Client: The target is guanylate kinase from Pelosinus: MFSIISFTGPSGSGKTTIQKYVGAAPIITFTSRKPRKSEVDGVHYHFTTRENILGMKEKGELLEVTEYSGNLYASNLKSIHEVIKNQQTRSIVVDVHGARELKKHFNERVLLVGVFASKDECRQRIYSRSDSNIEKRLYSYDEDVKGMLEICNLVIINSDENWLKNKKILDFWRKYFIEIS

My starting minibinder is: DLDLDDDIFKELVDPVEDEEGNIITTRAELEDKDGKKLDFERKYFKDDGVYMYMLKLQNPDGDVKNLIILGSDADEENNEELLEIIKYFVKNF

This is the structural model for those sequences.
């Protein structure tokens, strides 16, 4: 039925962690940020230039583009169409705007999943990753939660207490939602 | 503007001590942000330490909103997160 599993929610809610445990291969997106030492082009992102992403936008090739800390992040429409064409199931992490665009372009082919954590939990997780501007990243928390709850019909509460609890939630979800739909 | 009675919402999120595999339905009459009647239904299901809330809101005009929430029942702190989600779900209907 659906080919795309979309994860959205506030910064620090654990969207990438949940994506990893779902087991649907991610759709590789584009960034103008330089790769970190542990990152590989074509695996974590298609690492490219700001100018290339803007050129893709001008040609109408992007589902969405966002800017974060001076770097662009973009999703390619062609990659999503290929997942659907090949009858694959793949996952993508997007903000609320990207989730709305996915629903608009692909409708029933997209499962919209919200990943929720309290503001304090999001703050703690962002802090543990060493970023200095925690409150700037959480400025949009209320708006992110609002948008998530407006667009998603399924929300996972992401407890970060241990990975076994998260695995149980995901195993339950696979059992009842993937088999049922 | 969170003026809703927290005690009512706390009752809606209270842990259900029951046998796994049973679907437990709770109903309540709430008010939307304009003070109009709002029918709330929660179906609760638990299996292997994971709970699922299937929430439904309906107004007298027939508009319906549904939400499914998954979480772990081993952590009482999930009640506060559930409370926050349910308050938002009701307030923004």

Consultant: All the structures and binding effects I describe are computed predictions, not measurements.

Client: Binder Glu77 sits near the target's like-charged Glu161, Glu81 lies against target Phe116 and Ile157 near Glu121, and Phe40 has no steady contact. Would F40L, E77K and E81L make the binder better?

Consultant: Probably, yes. Leu81 rests on Phe116, while Leu40 and Lys77 make no lasting contact. Removing two acids from the binder's second helix may ease repulsion, though no single change can take the credit. This design becomes the reference.

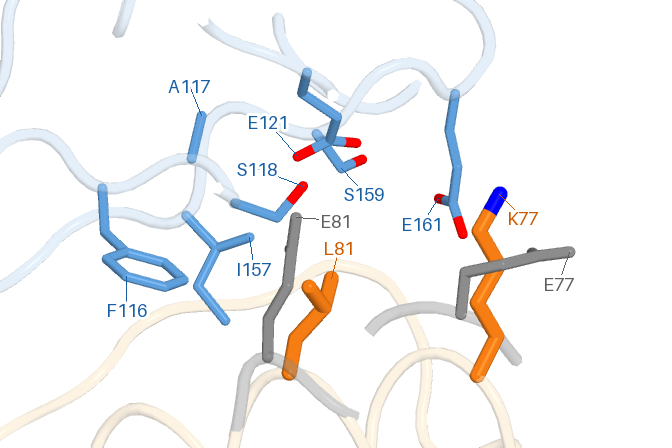
E81L and E77K near target Phe116, Glu121, Ile157 and Glu161, with old side chains gray, new ones orange and target residues blue. Each close-up shows one of several predicted models, with close polar atoms joined by dashes; the description keeps to bonds found in a majority of the models.

Client: I'm thinking about L67M, D73Y and E84R. Binder Leu67 touches target Leu149 and Asn153, Asp73 forms a salt bridge with Lys165, and Glu84 meets Phe116. Worth it?

Consultant: Probably not; binding is predicted to fall sharply. The binder shifts, Met67 meets Ile157, and Tyr73 and Arg84 find no stable partner. The lost salt bridge may contribute.

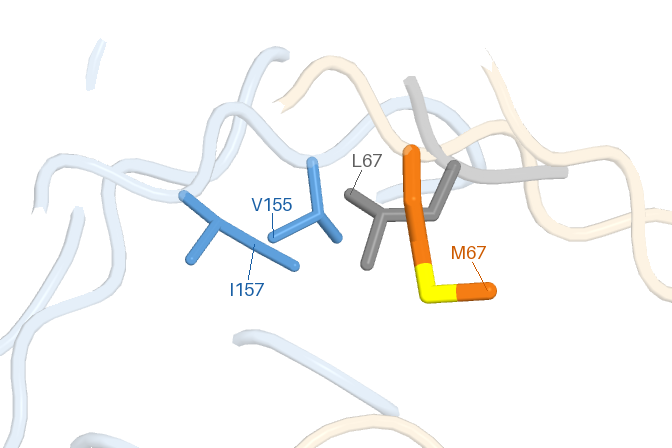
L67M near target Val155 and Ile157, with the old binder overlaid on the new pose.

Client: Binder Asp47, in a loop, has no steady contact in the reference. How would you classify D47K?

Consultant: Strongly affinity-reducing, by prediction. Lys47 reaches target Phe172, but binder Asp48 and Met52 lose that ring, and Phe45 loses target Tyr176. A positive charge may unsettle this loop near the target's Lys168 and Lys175.

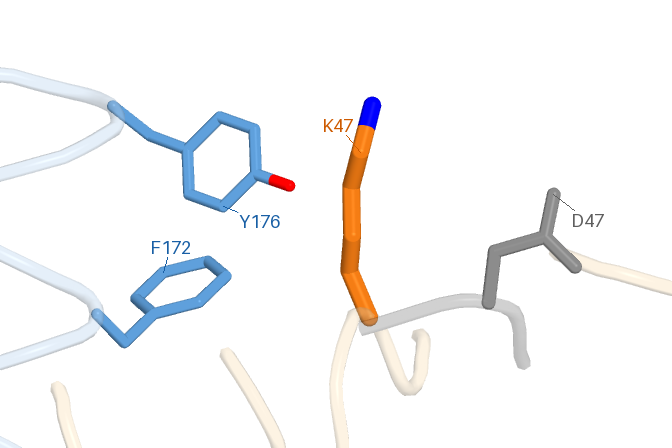
D47K near target Phe172 and Tyr176, with the old binder overlaid on the new pose.

Client: I'm deciding whether to order N92L. Binder Asn92, late in the second helix, touches target Lys146 and hydrogen-bonds to its backbone. Better or worse?

Consultant: Better; predicted binding improves. Leu92 settles against target Leu149 and Glu150, and the added nonpolar packing plausibly outweighs the lost hydrogen bond. This is the new reference.

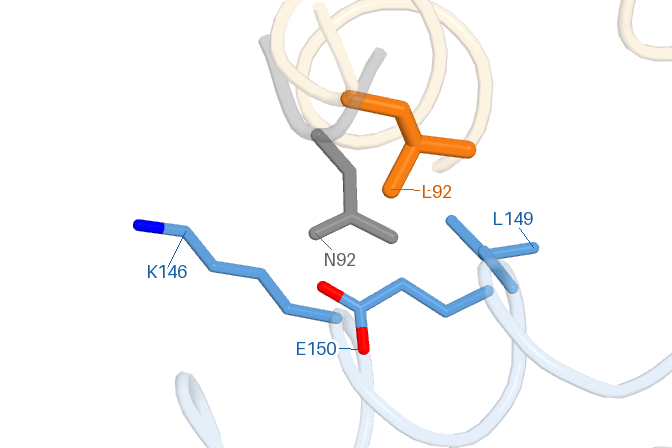
N92L beside target Lys146, Leu149 and Glu150.

Client: Gly71, in a binder loop, only grazes target Ile169. Would G71A help?

Consultant: Probably not; predicted binding looks unchanged. Ala71 also just brushes Ile169, so the methyl seems to add little. Binder Leu70 loses its backbone bond to target Ile157 without evident cost.

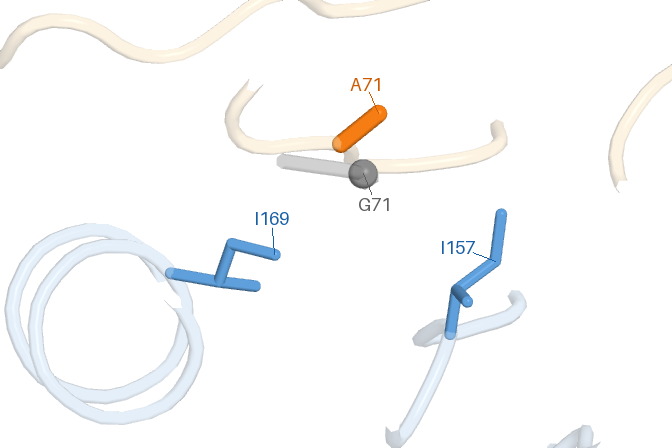
G71A near target Ile157 and Ile169.

Client: Are S72L, D75E and L81Q worth it? Binder Ser72 touches target Lys165, Asp75 lies near Glu161, and Leu81 covers Phe116 and Ile157.

Consultant: Probably not; weaker binding is expected. Leu72 adds target Ile169, Glu75 skims Lys165, and Gln81 keeps both contacts while reaching Ser159 and hydrogen-bonding to Glu121. A polar amide on a greasy patch may be costly, but the contacts don't clearly explain the drop.

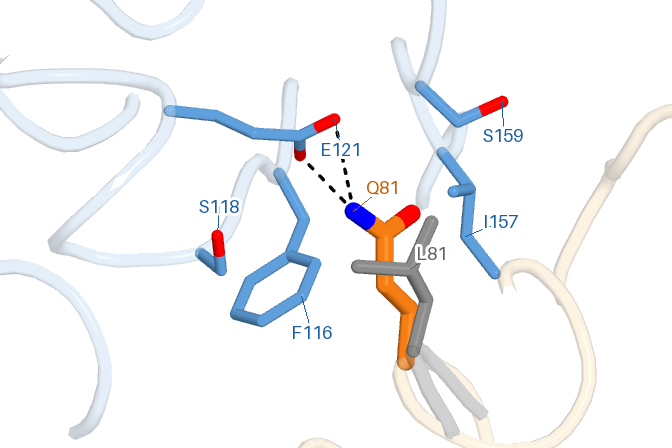
L81Q among target Phe116, Glu121, Ile157 and Ser159.

Client: Classify I68E, I69A and Y88I together. In the binder's fourth strand, Ile68 pairs with the target's backbone and touches Leu154 and Phe177, while Ile69 touches Ile157. Binder Tyr88 lies along target Asp142, Val145, Lys146 and Leu149, hydrogen-bonding to Asp142.

Consultant: Predicted to be strongly affinity-reducing. Glu68 keeps the backbone bonds but loses the packing, Ala69 hardly reaches Val155, and Ile88 retains only Val145 and Leu149. Strand pairing apparently needs side-chain packing to support it.

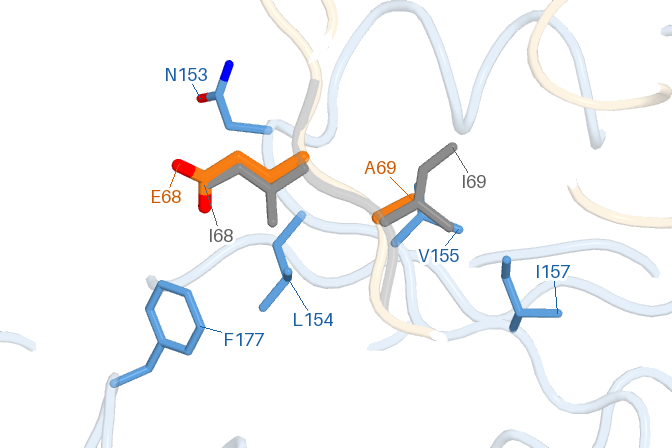
I68E and I69A beside target Asn153, Leu154, Val155, Ile157 and Phe177.

Client: Should I order V50A, L70N and L82A together? Binder Val50 touches target Lys168 and Phe172, and Leu82 touches Ile157. Binder Leu70 nestles among Leu154, Ile169, Phe172 and Trp173, with backbone bonds to Val155 and Ile157.

Consultant: No; modelled binding drops steeply. Both alanines lose their packing. Asn70 keeps Ile169 and hydrogen-bonds to target Asn166, but its strand pairing goes. One polar bond probably cannot replace so much hydrophobic contact.

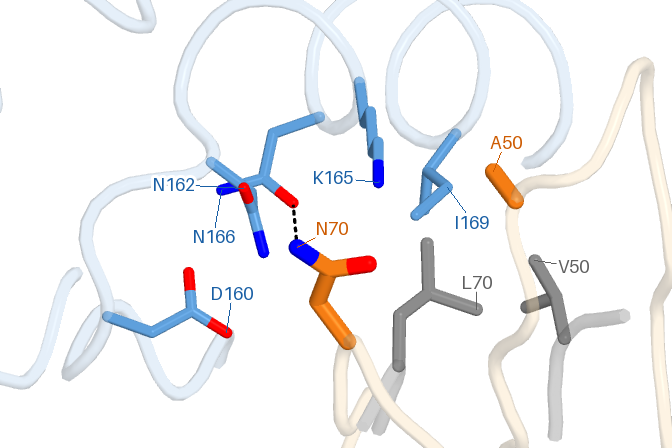
L70N and V50A with target Lys165, Asn166 and Ile169, the old binder overlaid on the new pose.

Client: Binder Lys77 only brushes target Glu121 and Glu161. Would reverting it with K77E improve things?

Consultant: Probably not; the prediction is about level. Glu77 again sits near Glu161, yet the repulsion seems to matter little. That suggests the first design's gain comes mainly from its other changes. Lys77 stays.

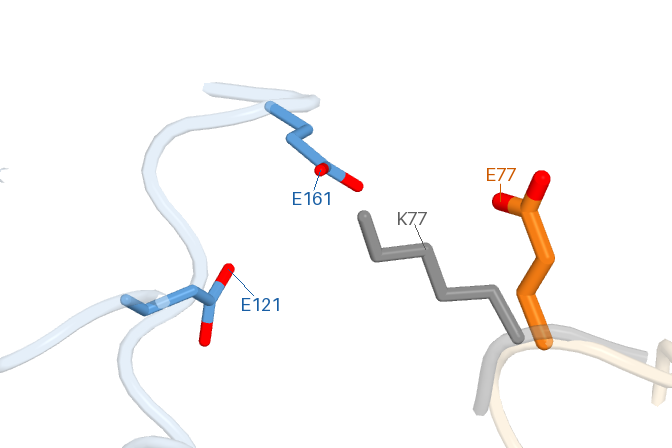
K77E near target Glu121 and Glu161.

Client: Are T25I, R27K and I85V worthwhile? Thr25 and Arg27, in the binder's first strand, have no lasting target contact. Binder Ile85 rests on target Phe116, Leu149 and Ile157.

Consultant: Not for binding; no change is expected. Ile25 and Lys27 stay clear of the target. Val85 gives up Ile157 but holds the other two, which seems sufficient.

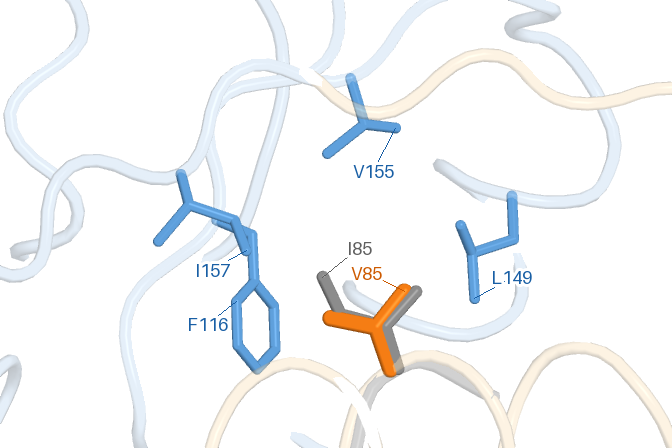
I85V against target Phe116, Leu149, Val155 and Ile157.

Client: Where do M52L, I69V and L70F fall? Binder Met52 grazes target Tyr176, Ile69 touches Ile157, and Leu70 occupies the pocket of Leu154, Ile169, Phe172 and Trp173.

Consultant: Neutral, as modelled. Leu52 has no steady contact, Val69 keeps Ile157, and Phe70 trades Ile169 for Phe177 with its backbone bonds intact. The pocket appears to accept another large hydrophobe.

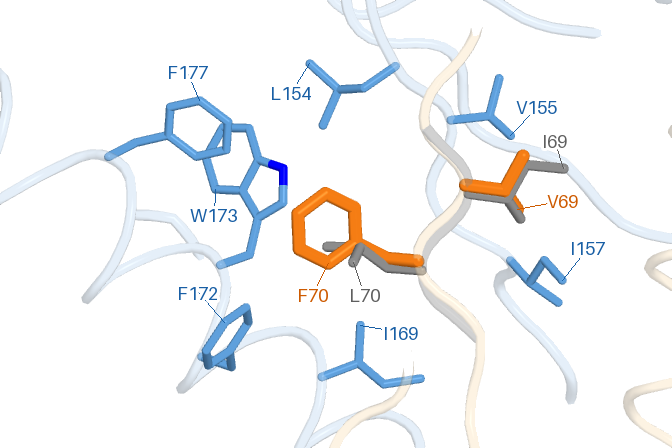
L70F and I69V among target Leu154, Ile157, Ile169, Phe172, Trp173 and Phe177.

Client: Binder Asn66 bonds through its backbone to target Asn153, Ser72 touches Lys165, and Leu81 covers Phe116 and Ile157. Better or worse with N66L, S72G and L81I?

Consultant: Neither; predicted binding is about the same. Leu66 keeps the backbone bond, Gly72 only skims Ile169, and Ile81 covers the same pair, presumably because it is similarly nonpolar.

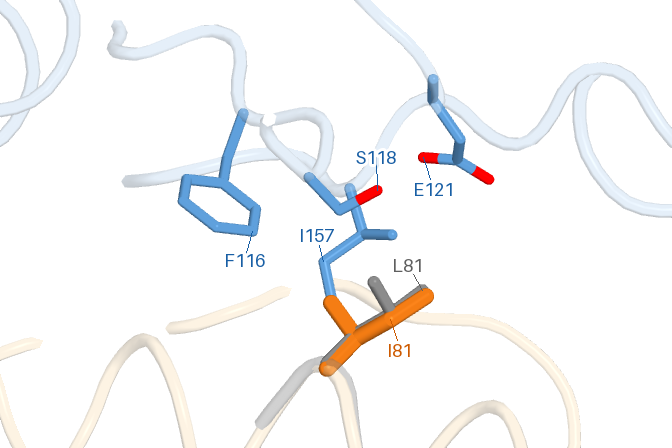
L81I near target Phe116, Ser118, Glu121 and Ile157.

Client: Binder Leu67 now touches target Leu149, Asn153, Leu154 and Val155. Would L67M alone be an improvement?

Consultant: Probably not; computed binding looks unchanged. Met67 keeps all four and adds Cys152. The earlier loss with L67M therefore more likely reflects D73Y, E84R or the combination, although the reference has since changed.

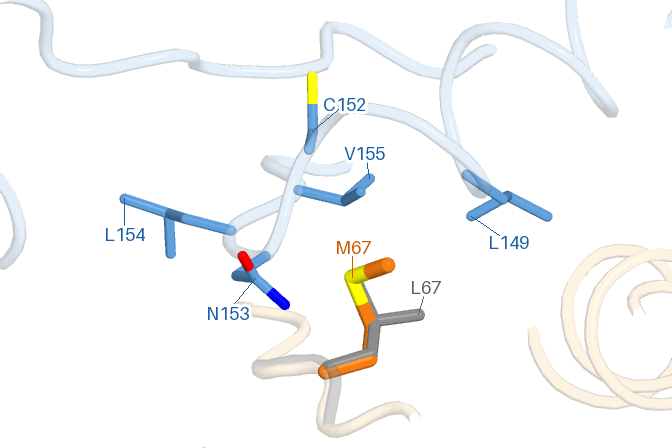
L67M against target Leu149, Cys152, Asn153, Leu154 and Val155.

Client: Tyr44, in the binder's second strand, makes no steady target contact. Is Y44L worth trying?

Consultant: Probably not; binding is predicted to fall. Leu44 doesn't engage the target either, so direct contacts offer no explanation. Binder Asp48, Lys65 and Asn66 each lose an interaction, hinting that the tyrosine supports the binder's own shape.

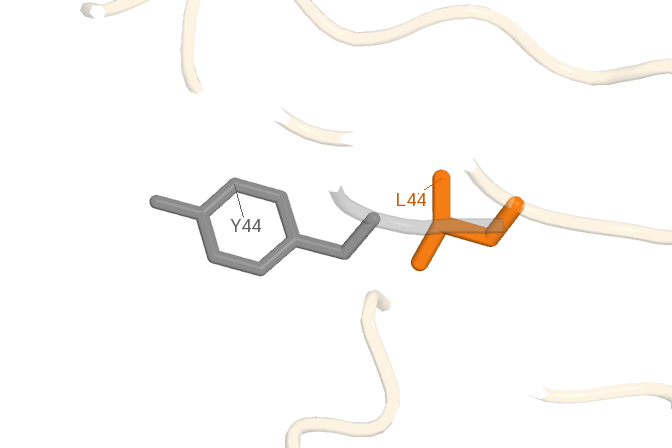
Y44L, with the old binder overlaid on the new pose and no target residue close enough to draw.

Client: Classify L67K, L81A and E84R. Binder Leu67 lies on target Leu149 and Asn153 through Val155, Leu81 covers Phe116 and Ile157, and Glu84 grazes Phe116, Ser118 and Tyr141.

Consultant: Strongly affinity-reducing in the predictions, with a shifted pose. Lys67 hydrogen-bonds to Asn153 and the Cys152 backbone, Ala81 still touches both partners, and Arg84 forms a salt bridge with target Asp142. These polar gains probably fail to repay the lost hydrophobic packing.

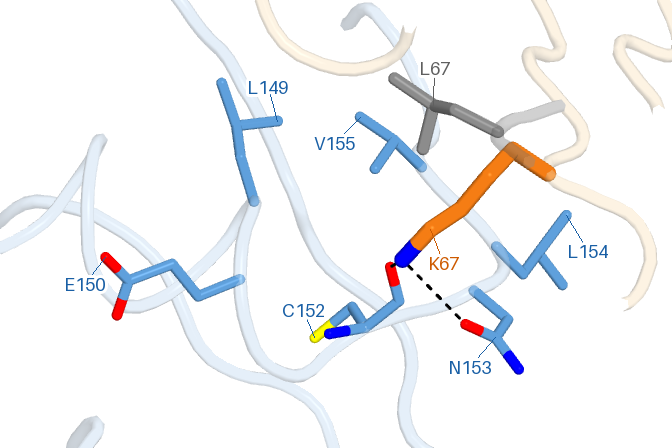
L67K near target Leu149, Cys152, Asn153, Leu154 and Val155.

Client: Would I69F, G71E and D73G bind better or worse? Binder Ile69 touches target Ile157, Gly71 brushes Ile169, and Asp73 forms a salt bridge with Lys165.

Consultant: Much worse, the predictions say. Phe69 touches Val155 and Ile157, Glu71 skims Ile157 and Ile169, and Gly73 loses Lys165. The missing bridge, a crowded strand or an acid beside nonpolar residues could each contribute.

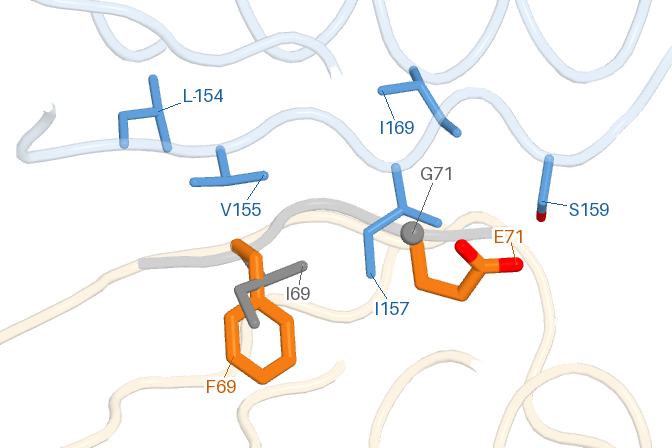
I69F and G71E near target Val155, Ile157 and Ile169.

Client: Which design comes out best?

Consultant: The one carrying F40L, E77K, E81L and N92L, predicted to bind far better than the start, with a confidently modelled interface: DLDLDDDIFKELVDPVEDEEGNIITTRAELEDKDGKKLDLERKYFKDDGVYMYMLKLQNPDGDVKNLIILGSDADEKNNELLLEIIKYFVKLF

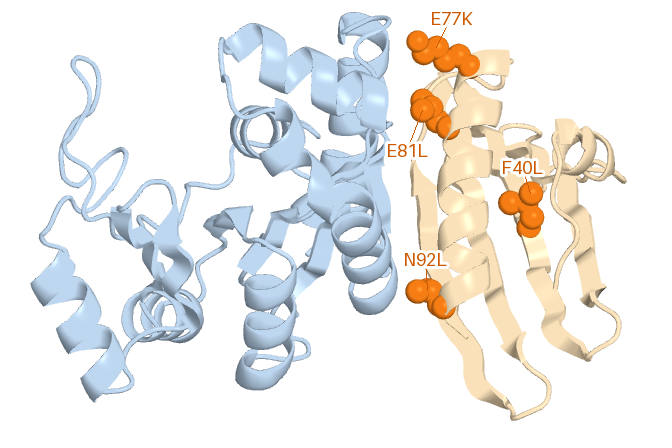
The final complex, with the target pale blue, the binder pale orange and side chains that differ from the start as orange spheres.

Client: So what does this target want from a binder?

Consultant: The predictions favor a strand whose backbone pairs with target Asn153, Val155 and Ile157, with hydrophobic side chains at binder positions 67 to 70. Leucine or methionine suits 67, isoleucine 68, isoleucine or valine 69, and leucine or phenylalanine 70. On one flank, binder Phe45 and Val50 cover target Phe172. On the other, they favor aliphatic residues at binder 81, 82, 85 and 92, plus Tyr88, over the target surface around Phe116, Leu149 and Ile157.

At the edges, they favor keeping binder Asp48 and Asp73 opposite target Lys175 and Lys165, while the charge at 77 matters little. Avoid lysine at 47 and leucine at 44. Be wary of replacing Asp73, introducing Arg84, or swapping the central hydrophobes for polar residues or alanine, though those warnings rest on combined changes.